The target is a GntR family transcriptional regulator from a Saprospiraceae bacterium.

Target sequence: MEFKKSLSIFEQIGMSVQENIINESWKEGDRIPSVREFATNVQVNPNTVMRSYTLLQDMGILENRRGIGFFVANGARSRSIQSRKDQFAEEFLPELFKAIDQLGIGWDELKAYYFHWKNKNNHETQQ

Starting minibinder sequence: MSEKEKEDEKELKELAKEVDELAKKKGLPGSLFYKNALKAGRKFGSPKTAIFFLKLYIQLRRQQ

Folding the sequences together gives this model.
């Protein structure tokens, strides 16, 4: 079953960079590793990294400053969040909605599942 | 050392172990990727860059 289909290396790099910006590990205005440095660290063809960087630049997430390097663009975090929300709605929500329809799960029941999961993850840190 | 720095260092060590296991299966020295990640972390002012590279390396190798 390949419904969630393996993402290409190019796509995985782009998503990972966006996640790093969303969680503020790389902040807006930061200089980020060069294409070559990135490729060396993850053992990927530099052309594949450059493809990802170029797409992110076109999306307004990265900024290339010629002769200097790539930087996290102003507004990159909000654009990355919106892009990931759009992907989530397009690629995950349809399967979720199909499943809850088939099982007869209402919104109150789904909310209970969410808070049960949330409480399990929080109990280790509760006082 | 701050509490966040201690958490990052612990996470980095755990990731290094996983990288070693994956590299061993492919006949590669895991320590090379750890050292490269640390160098990048120092250059870009954050262990989070090192953590990012090790996590992505692992992700790409698990999906083969």

All structures and effects described here are computed predictions rather than measurements.

## Step 1: K48R

Can K48R be regarded as beneficial for predicted engagement of the target?

Prediction: Yes, it is beneficial. Lysine and arginine at this position in binder helix 3 both rest against target loop residue S25. Arginine keeps the positive charge and its broader, flat tip may fit better, though no new contact accounts for the gain. This design becomes the template, the best so far, on which further mutations are made.

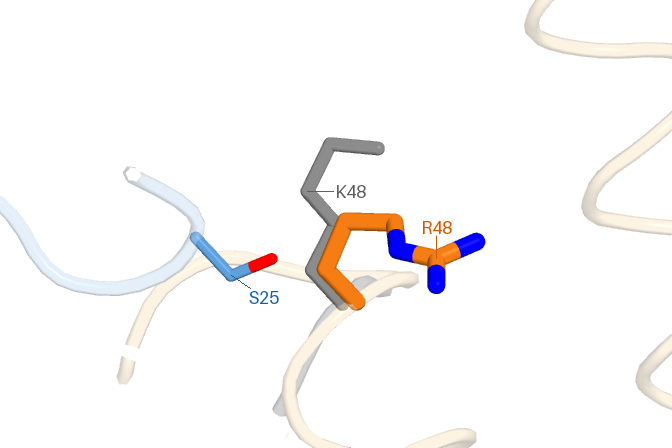
K48R beside target S25, with the old side chain in gray, the new one in orange and the target in blue. The close-ups each come from a single predicted structure, whose polar contacts are dashed; the text counts only contacts that most of the models share.

## Step 2: E7K

After E7K, how well is this binder expected to bind?

Prediction: Probably about as well as before. The mutation reverses a charge in binder helix 1, but neither side chain has a lasting contact with the target, which may be why it matters so little. The template keeps E7.

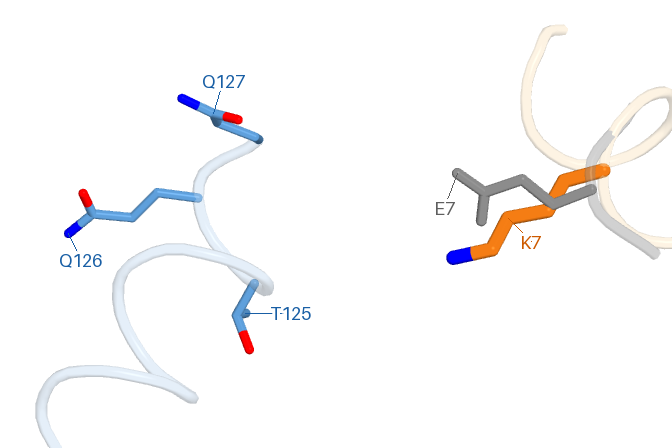
E7K with target residues T125, Q126 and Q127.

## Step 3: Q63R

Does Q63R compromise predicted binding relative to the template?

Prediction: No, it roughly matches it. Near the end of binder helix 3, Q63 hydrogen-bonds to target Q12, whereas arginine only grazes target K5. That bond seems dispensable on its own, but replacing it gains nothing, so Q63 stays.

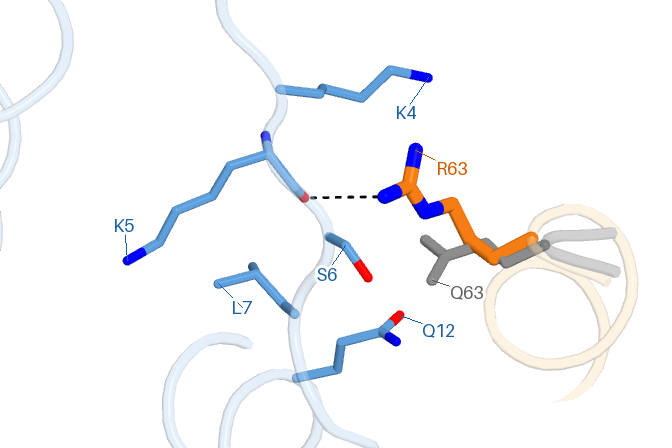
Q63R with target K5, Q12 and nearby residues.

## Step 4: F52W

Is F52W expected to help the binder engage the target?

Prediction: No, it is highly detrimental. F52, in binder helix 3, nestles among target S16, V17, N20, W26 and F38. Tryptophan keeps these neighbors and adds hydrogen bonding to the side chain and backbone of S16, but binder R48 loses touch with target S25. The larger, partly polar ring may suit this pocket poorly enough to shift the helix. F52 is retained.

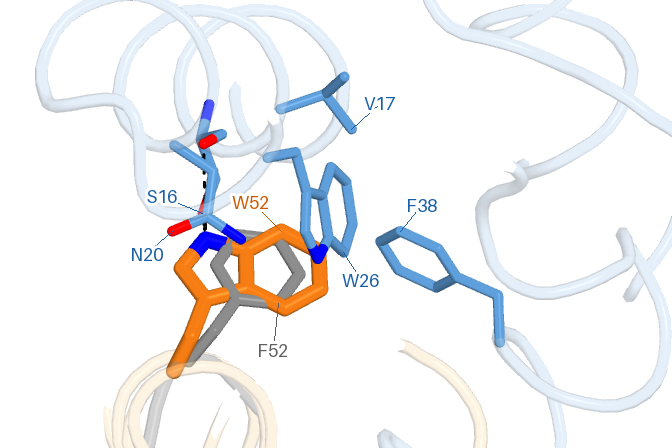
F52W among target S16, V17, N20, W26 and F38.

## Step 5: F52D

With F52D in place, how well is the binder predicted to bind?

Prediction: Probably less well than before. Of phenylalanine's partners on the target, aspartate keeps only N20; it also hydrogen-bonds to N23 and lies near the like charge of E19. Binder T49 and L56 pick up contacts, while binder L60 leaves target V42. A small, charged group is probably a poor substitute for a ring against the target's V17, W26 and F38. The template is unchanged.

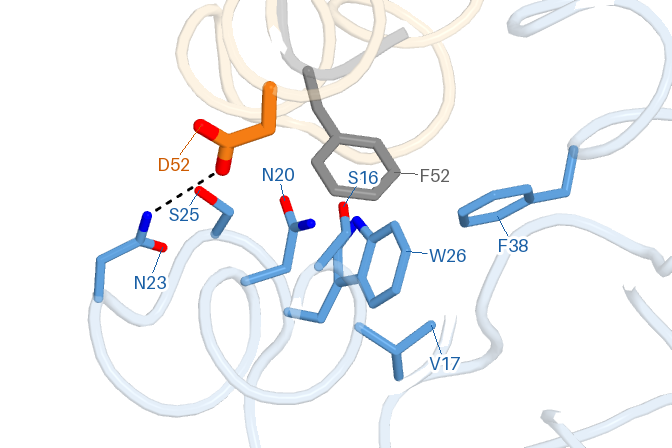
F52D with target S16, V17, N20, N23, W26 and F38.

## Step 6: K43Y

Does K43Y weaken modelled binding compared with the template?

Prediction: Yes, it weakens it. K43, in binder helix 2, forms a salt bridge with target E37, despite lying near the positive charge of target R31. Tyrosine only brushes those residues, and in helix 3 of the binder, L56 gains target I13 while L60 loses target V42. The salt bridge appears to be worth more than relief from the repulsion, and K43 stays.

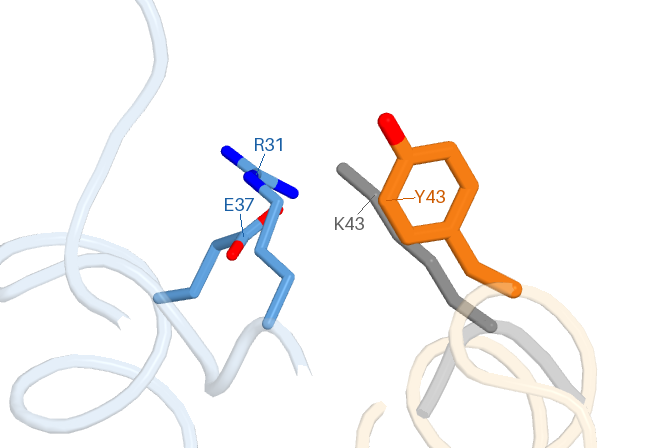
K43Y beside target R31 and E37.

## Step 7: Y57F

Can Y57F be counted as a benefit to predicted binding?

Prediction: No, it is essentially inconsequential. Both rings lie against target V42 and Q43 from binder helix 3. This suggests that the ring supplies the contact and the hydroxyl adds little. The template keeps Y57.

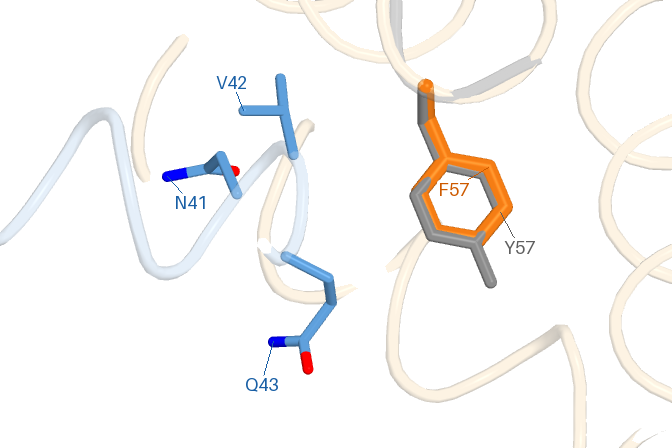
Y57F with target N41, V42 and Q43.

## Step 8: F52Y and R61D

After F52Y and R61D together, how well should this binder bind?

Prediction: Probably far less well than before. Tyrosine stays in the phenylalanine's pocket, hydrogen-bonding to target S16 and the backbone of V17, while binder R48 loses target S25. Farther along helix 3, R61 hydrogen-bonds to the backbone of target V42 and Q43, but the short, negative aspartate makes no stable contact. A crowded pocket and the lost backbone bonds could both contribute, and their effects cannot be separated. Neither mutation is kept.

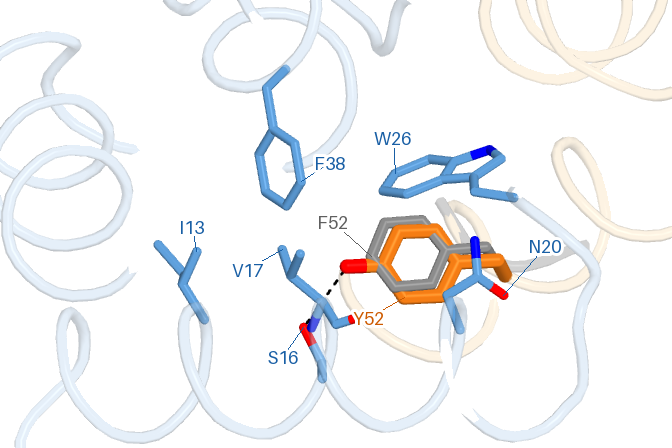
F52Y among target I13, S16, V17, N20, W26 and F38.

## Step 9: F52H and Y57F

Do F52H and Y57F together compromise predicted binding?

Prediction: Yes, they compromise it. Histidine hydrogen-bonds to target S16 and N20 and still meets W26 and F38, but no longer reaches V17. Binder F57 keeps tyrosine's contacts, while binder L56 gains target I13 and L60 loses target V42.

Since Y57F alone changes little, F52H is the likelier cause. Every replacement tried at position 52 adds polar atoms and hydrogen bonds, yet the pocket seems to prefer a nonpolar ring of phenylalanine's size. The template stands.

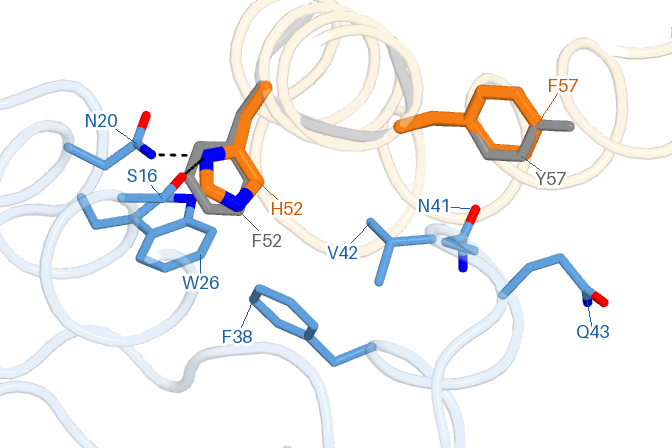
F52H and Y57F with target S16, N20, W26, F38, V42 and Q43.

## Step 10: R48Y

Can R48Y be regarded as beneficial for modelled engagement of the target?

Prediction: No, it is detrimental. Tyrosine leans on target S25 just as arginine does, so the contacts do not explain the drop. Arginine's charge or flexibility may matter here, and R48 remains.

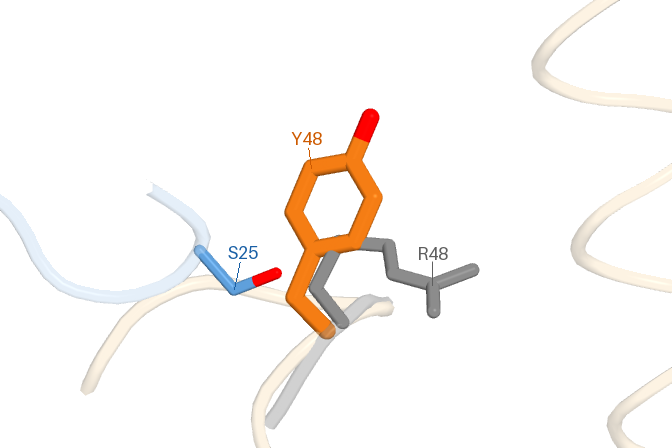
R48Y beside target S25.

## Step 11: F44Y

After F44Y, how well is this binder expected to bind?

Prediction: Probably better than before. F44, in binder helix 2, lies across target R31, I32, P33 and E37. Tyrosine preserves all of this and adds a hydrogen bond to E37. The gain plausibly comes from a hydroxyl finding a charged partner without disturbing the ring's fit. F44Y joins K48R in the template.

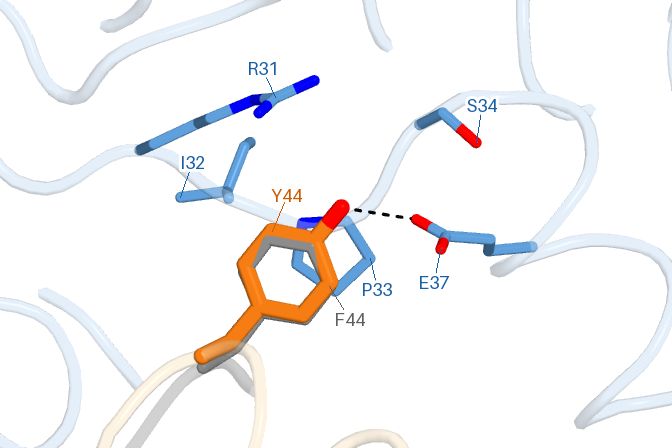
F44Y with target R31, I32, P33, S34 and E37.

## Step 12: A37K

Is A37K predicted to impair binding relative to the template?

Prediction: Yes, it impairs it. In binder helix 2, the backbone of A37 hydrogen-bonds to target N41. Lysine instead bonds to the backbone of N41 and presses against that residue. Binder F33 also gains contact with N41, but binder L60 loses target V42. A long side chain may disturb a close approach that alanine allows, so more contact locally need not help. A37 stays.

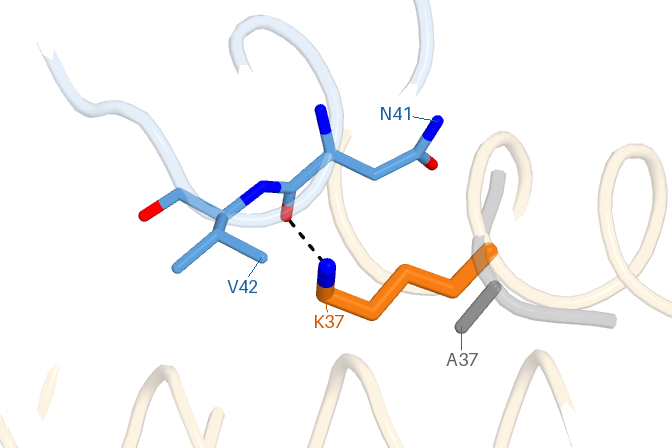
A37K beside target N41 and V42.

## Step 13: N36L and Y57F

Are N36L and Y57F together expected to benefit engagement of the target?

Prediction: No, they are highly detrimental. N36, in binder helix 2, only skims target T40 and N41, and leucine has no persistent contact. Binder F57 still meets target V42 and Q43, and binder L56 gains target I13. However, helix 2 loses much of its hold: F33 leaves target Q43, A37 loses its bond to target N41, and the salt bridge from K43 to target E37 breaks.

Y57F alone was neutral on an earlier template, which points to N36L. Even a lightly touching residue may help position its helix. Both mutations are dropped.

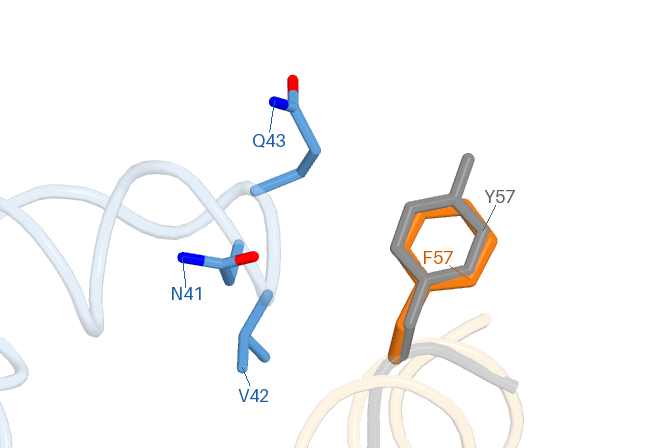
Y57F, one mutation of this pair, with target N41, V42 and Q43.

## Step 14: F33I and R61K

After F33I and R61K, how well is the binder predicted to bind?

Prediction: Probably better than before. In binder helix 2, isoleucine keeps phenylalanine's contact with target Q43. In helix 3, lysine gives up arginine's bond to the backbone of target V42, but keeps the one to the Q43 backbone and now lies against that residue. The smaller side chains may fit around Q43 more comfortably, though neither is tested alone and so neither can take the credit. Both enter the template.

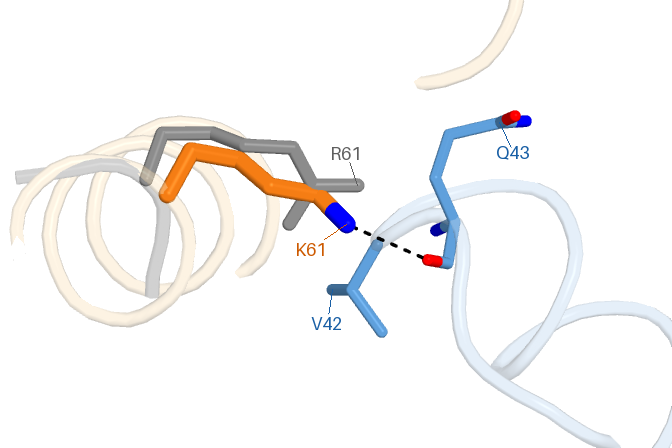
R61K beside target V42 and Q43.

## Step 15: Q59R

Does Q59R compromise modelled binding relative to the template?

Prediction: No, it is about level with it. Q59, in binder helix 3, hydrogen-bonds to target Q12, while arginine bonds to S16, a turn along the same target helix. One polar contact seems to substitute for the other. The template keeps Q59.

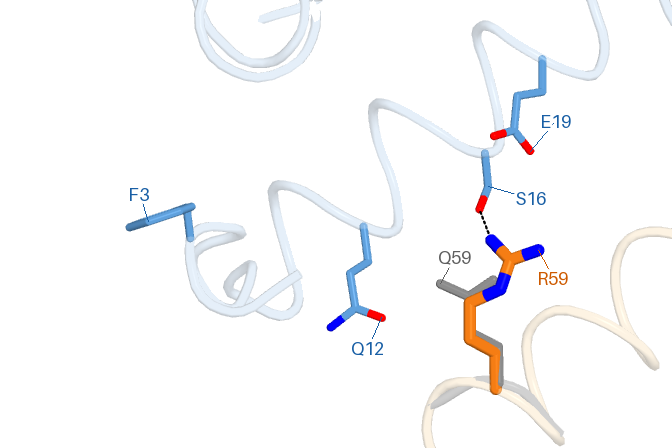
Q59R with target F3, Q12, S16 and E19.

## Step 16: D8E

Can D8E be regarded as helpful for predicted binding?

Prediction: No, it makes little difference. The mutation lengthens an acidic side chain in binder helix 1, and neither version maintains contact with the target. D8 stays.

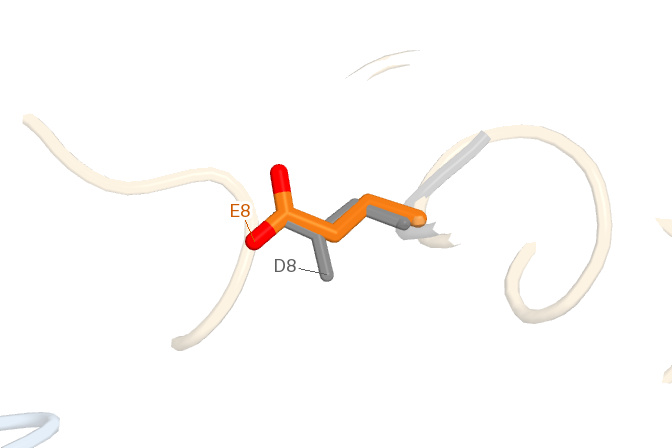
D8E, with no target residue near enough to be drawn.

## Step 17: Q59W

With Q59W, how well is this binder expected to bind?

Prediction: Probably less well than before. Tryptophan rests against target Q12 without glutamine's hydrogen bond, and binder Q63 loses its own bond to Q12. Either bond could be given up separately in steps 3 and 15, so the cost may come from losing both, or from placing a bulky ring on a polar surface. Q59 is retained.

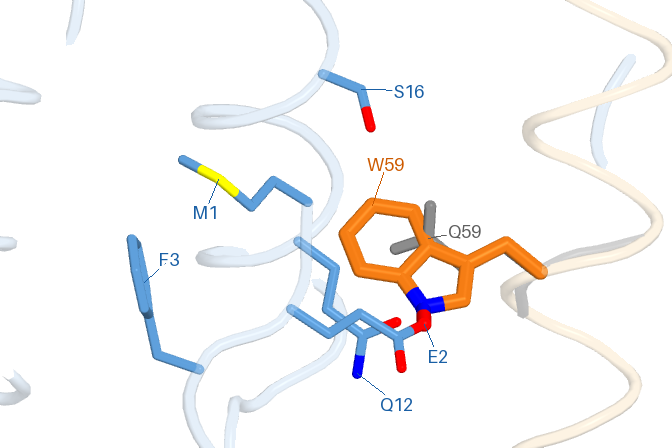
Q59W with target M1, E2, F3, Q12 and S16.

## Step 18: N36D and L56I

Do N36D and L56I together compromise predicted binding?

Prediction: Yes, they compromise it. Like asparagine, aspartate makes only glancing contact with target T40 and N41. In binder helix 3, isoleucine keeps leucine's target partners S16, F38 and V42, yet binder L60 slips off V42 and binder K61 no longer rests against target Q43. Isoleucine's branching near the backbone could shift the helix, or the new negative charge could be unwelcome; the pair does not reveal which. Neither mutation is kept.

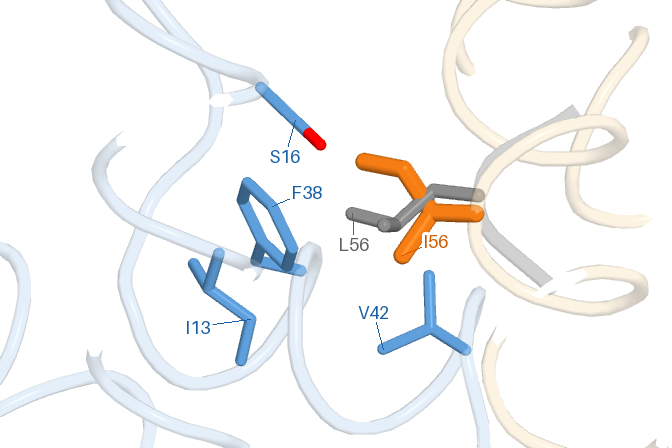
L56I among target I13, S16, F38 and V42.

## The final design

The best design is the template from step 14, carrying F33I, F44Y, K48R and R61K. It is predicted to bind far better than the starting design, and its interface is modelled with confidence.

Final sequence: MSEKEKEDEKELKELAKEVDELAKKKGLPGSLIYKNALKAGRKYGSPRTAIFFLKLYIQLKRQQ

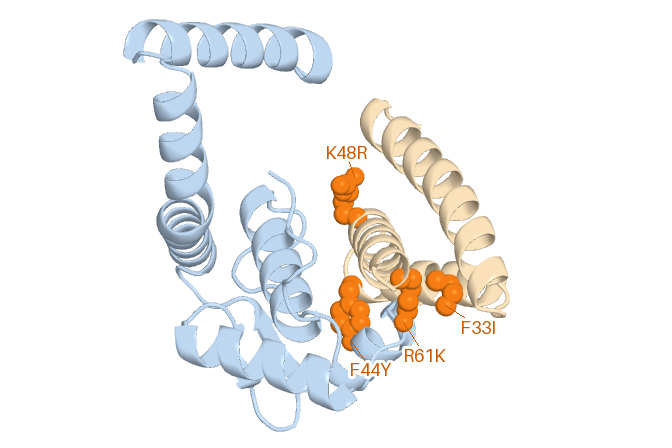
The final complex, with the target in pale blue, the binder in pale orange and the side chains that differ from the start as orange spheres.

## What this target wants from a binder

The predictions favor a largely nonpolar core on binder helix 3, with phenylalanine at 52 in the pocket formed by target S16, V17, N20, W26 and F38. Binder F53, L56, L60 and an aromatic ring at 57 extend that core around target V42, although F53 and L60 are never varied. Toward the edges, the predictions favor arginine at 48 beside target S25 and a flexible hydrogen-bonding residue at 59.

On helix 2, they favor lysine at 43 and tyrosine at 44, both engaging target E37, with alanine at 37 and probably asparagine at 36 near target N41. Isoleucine at 33 and lysine at 61 are favored as a pair around target Q43.

The predictions argue against larger or more polar residues at 52, aromatic rings at 43, 48 or 59, and lysine at 37. Leucine at 36 and aspartate at 61 are also suspect, though each is tried only alongside another mutation. An added hydrogen bond appears most useful when the existing fit and neighboring contacts survive it.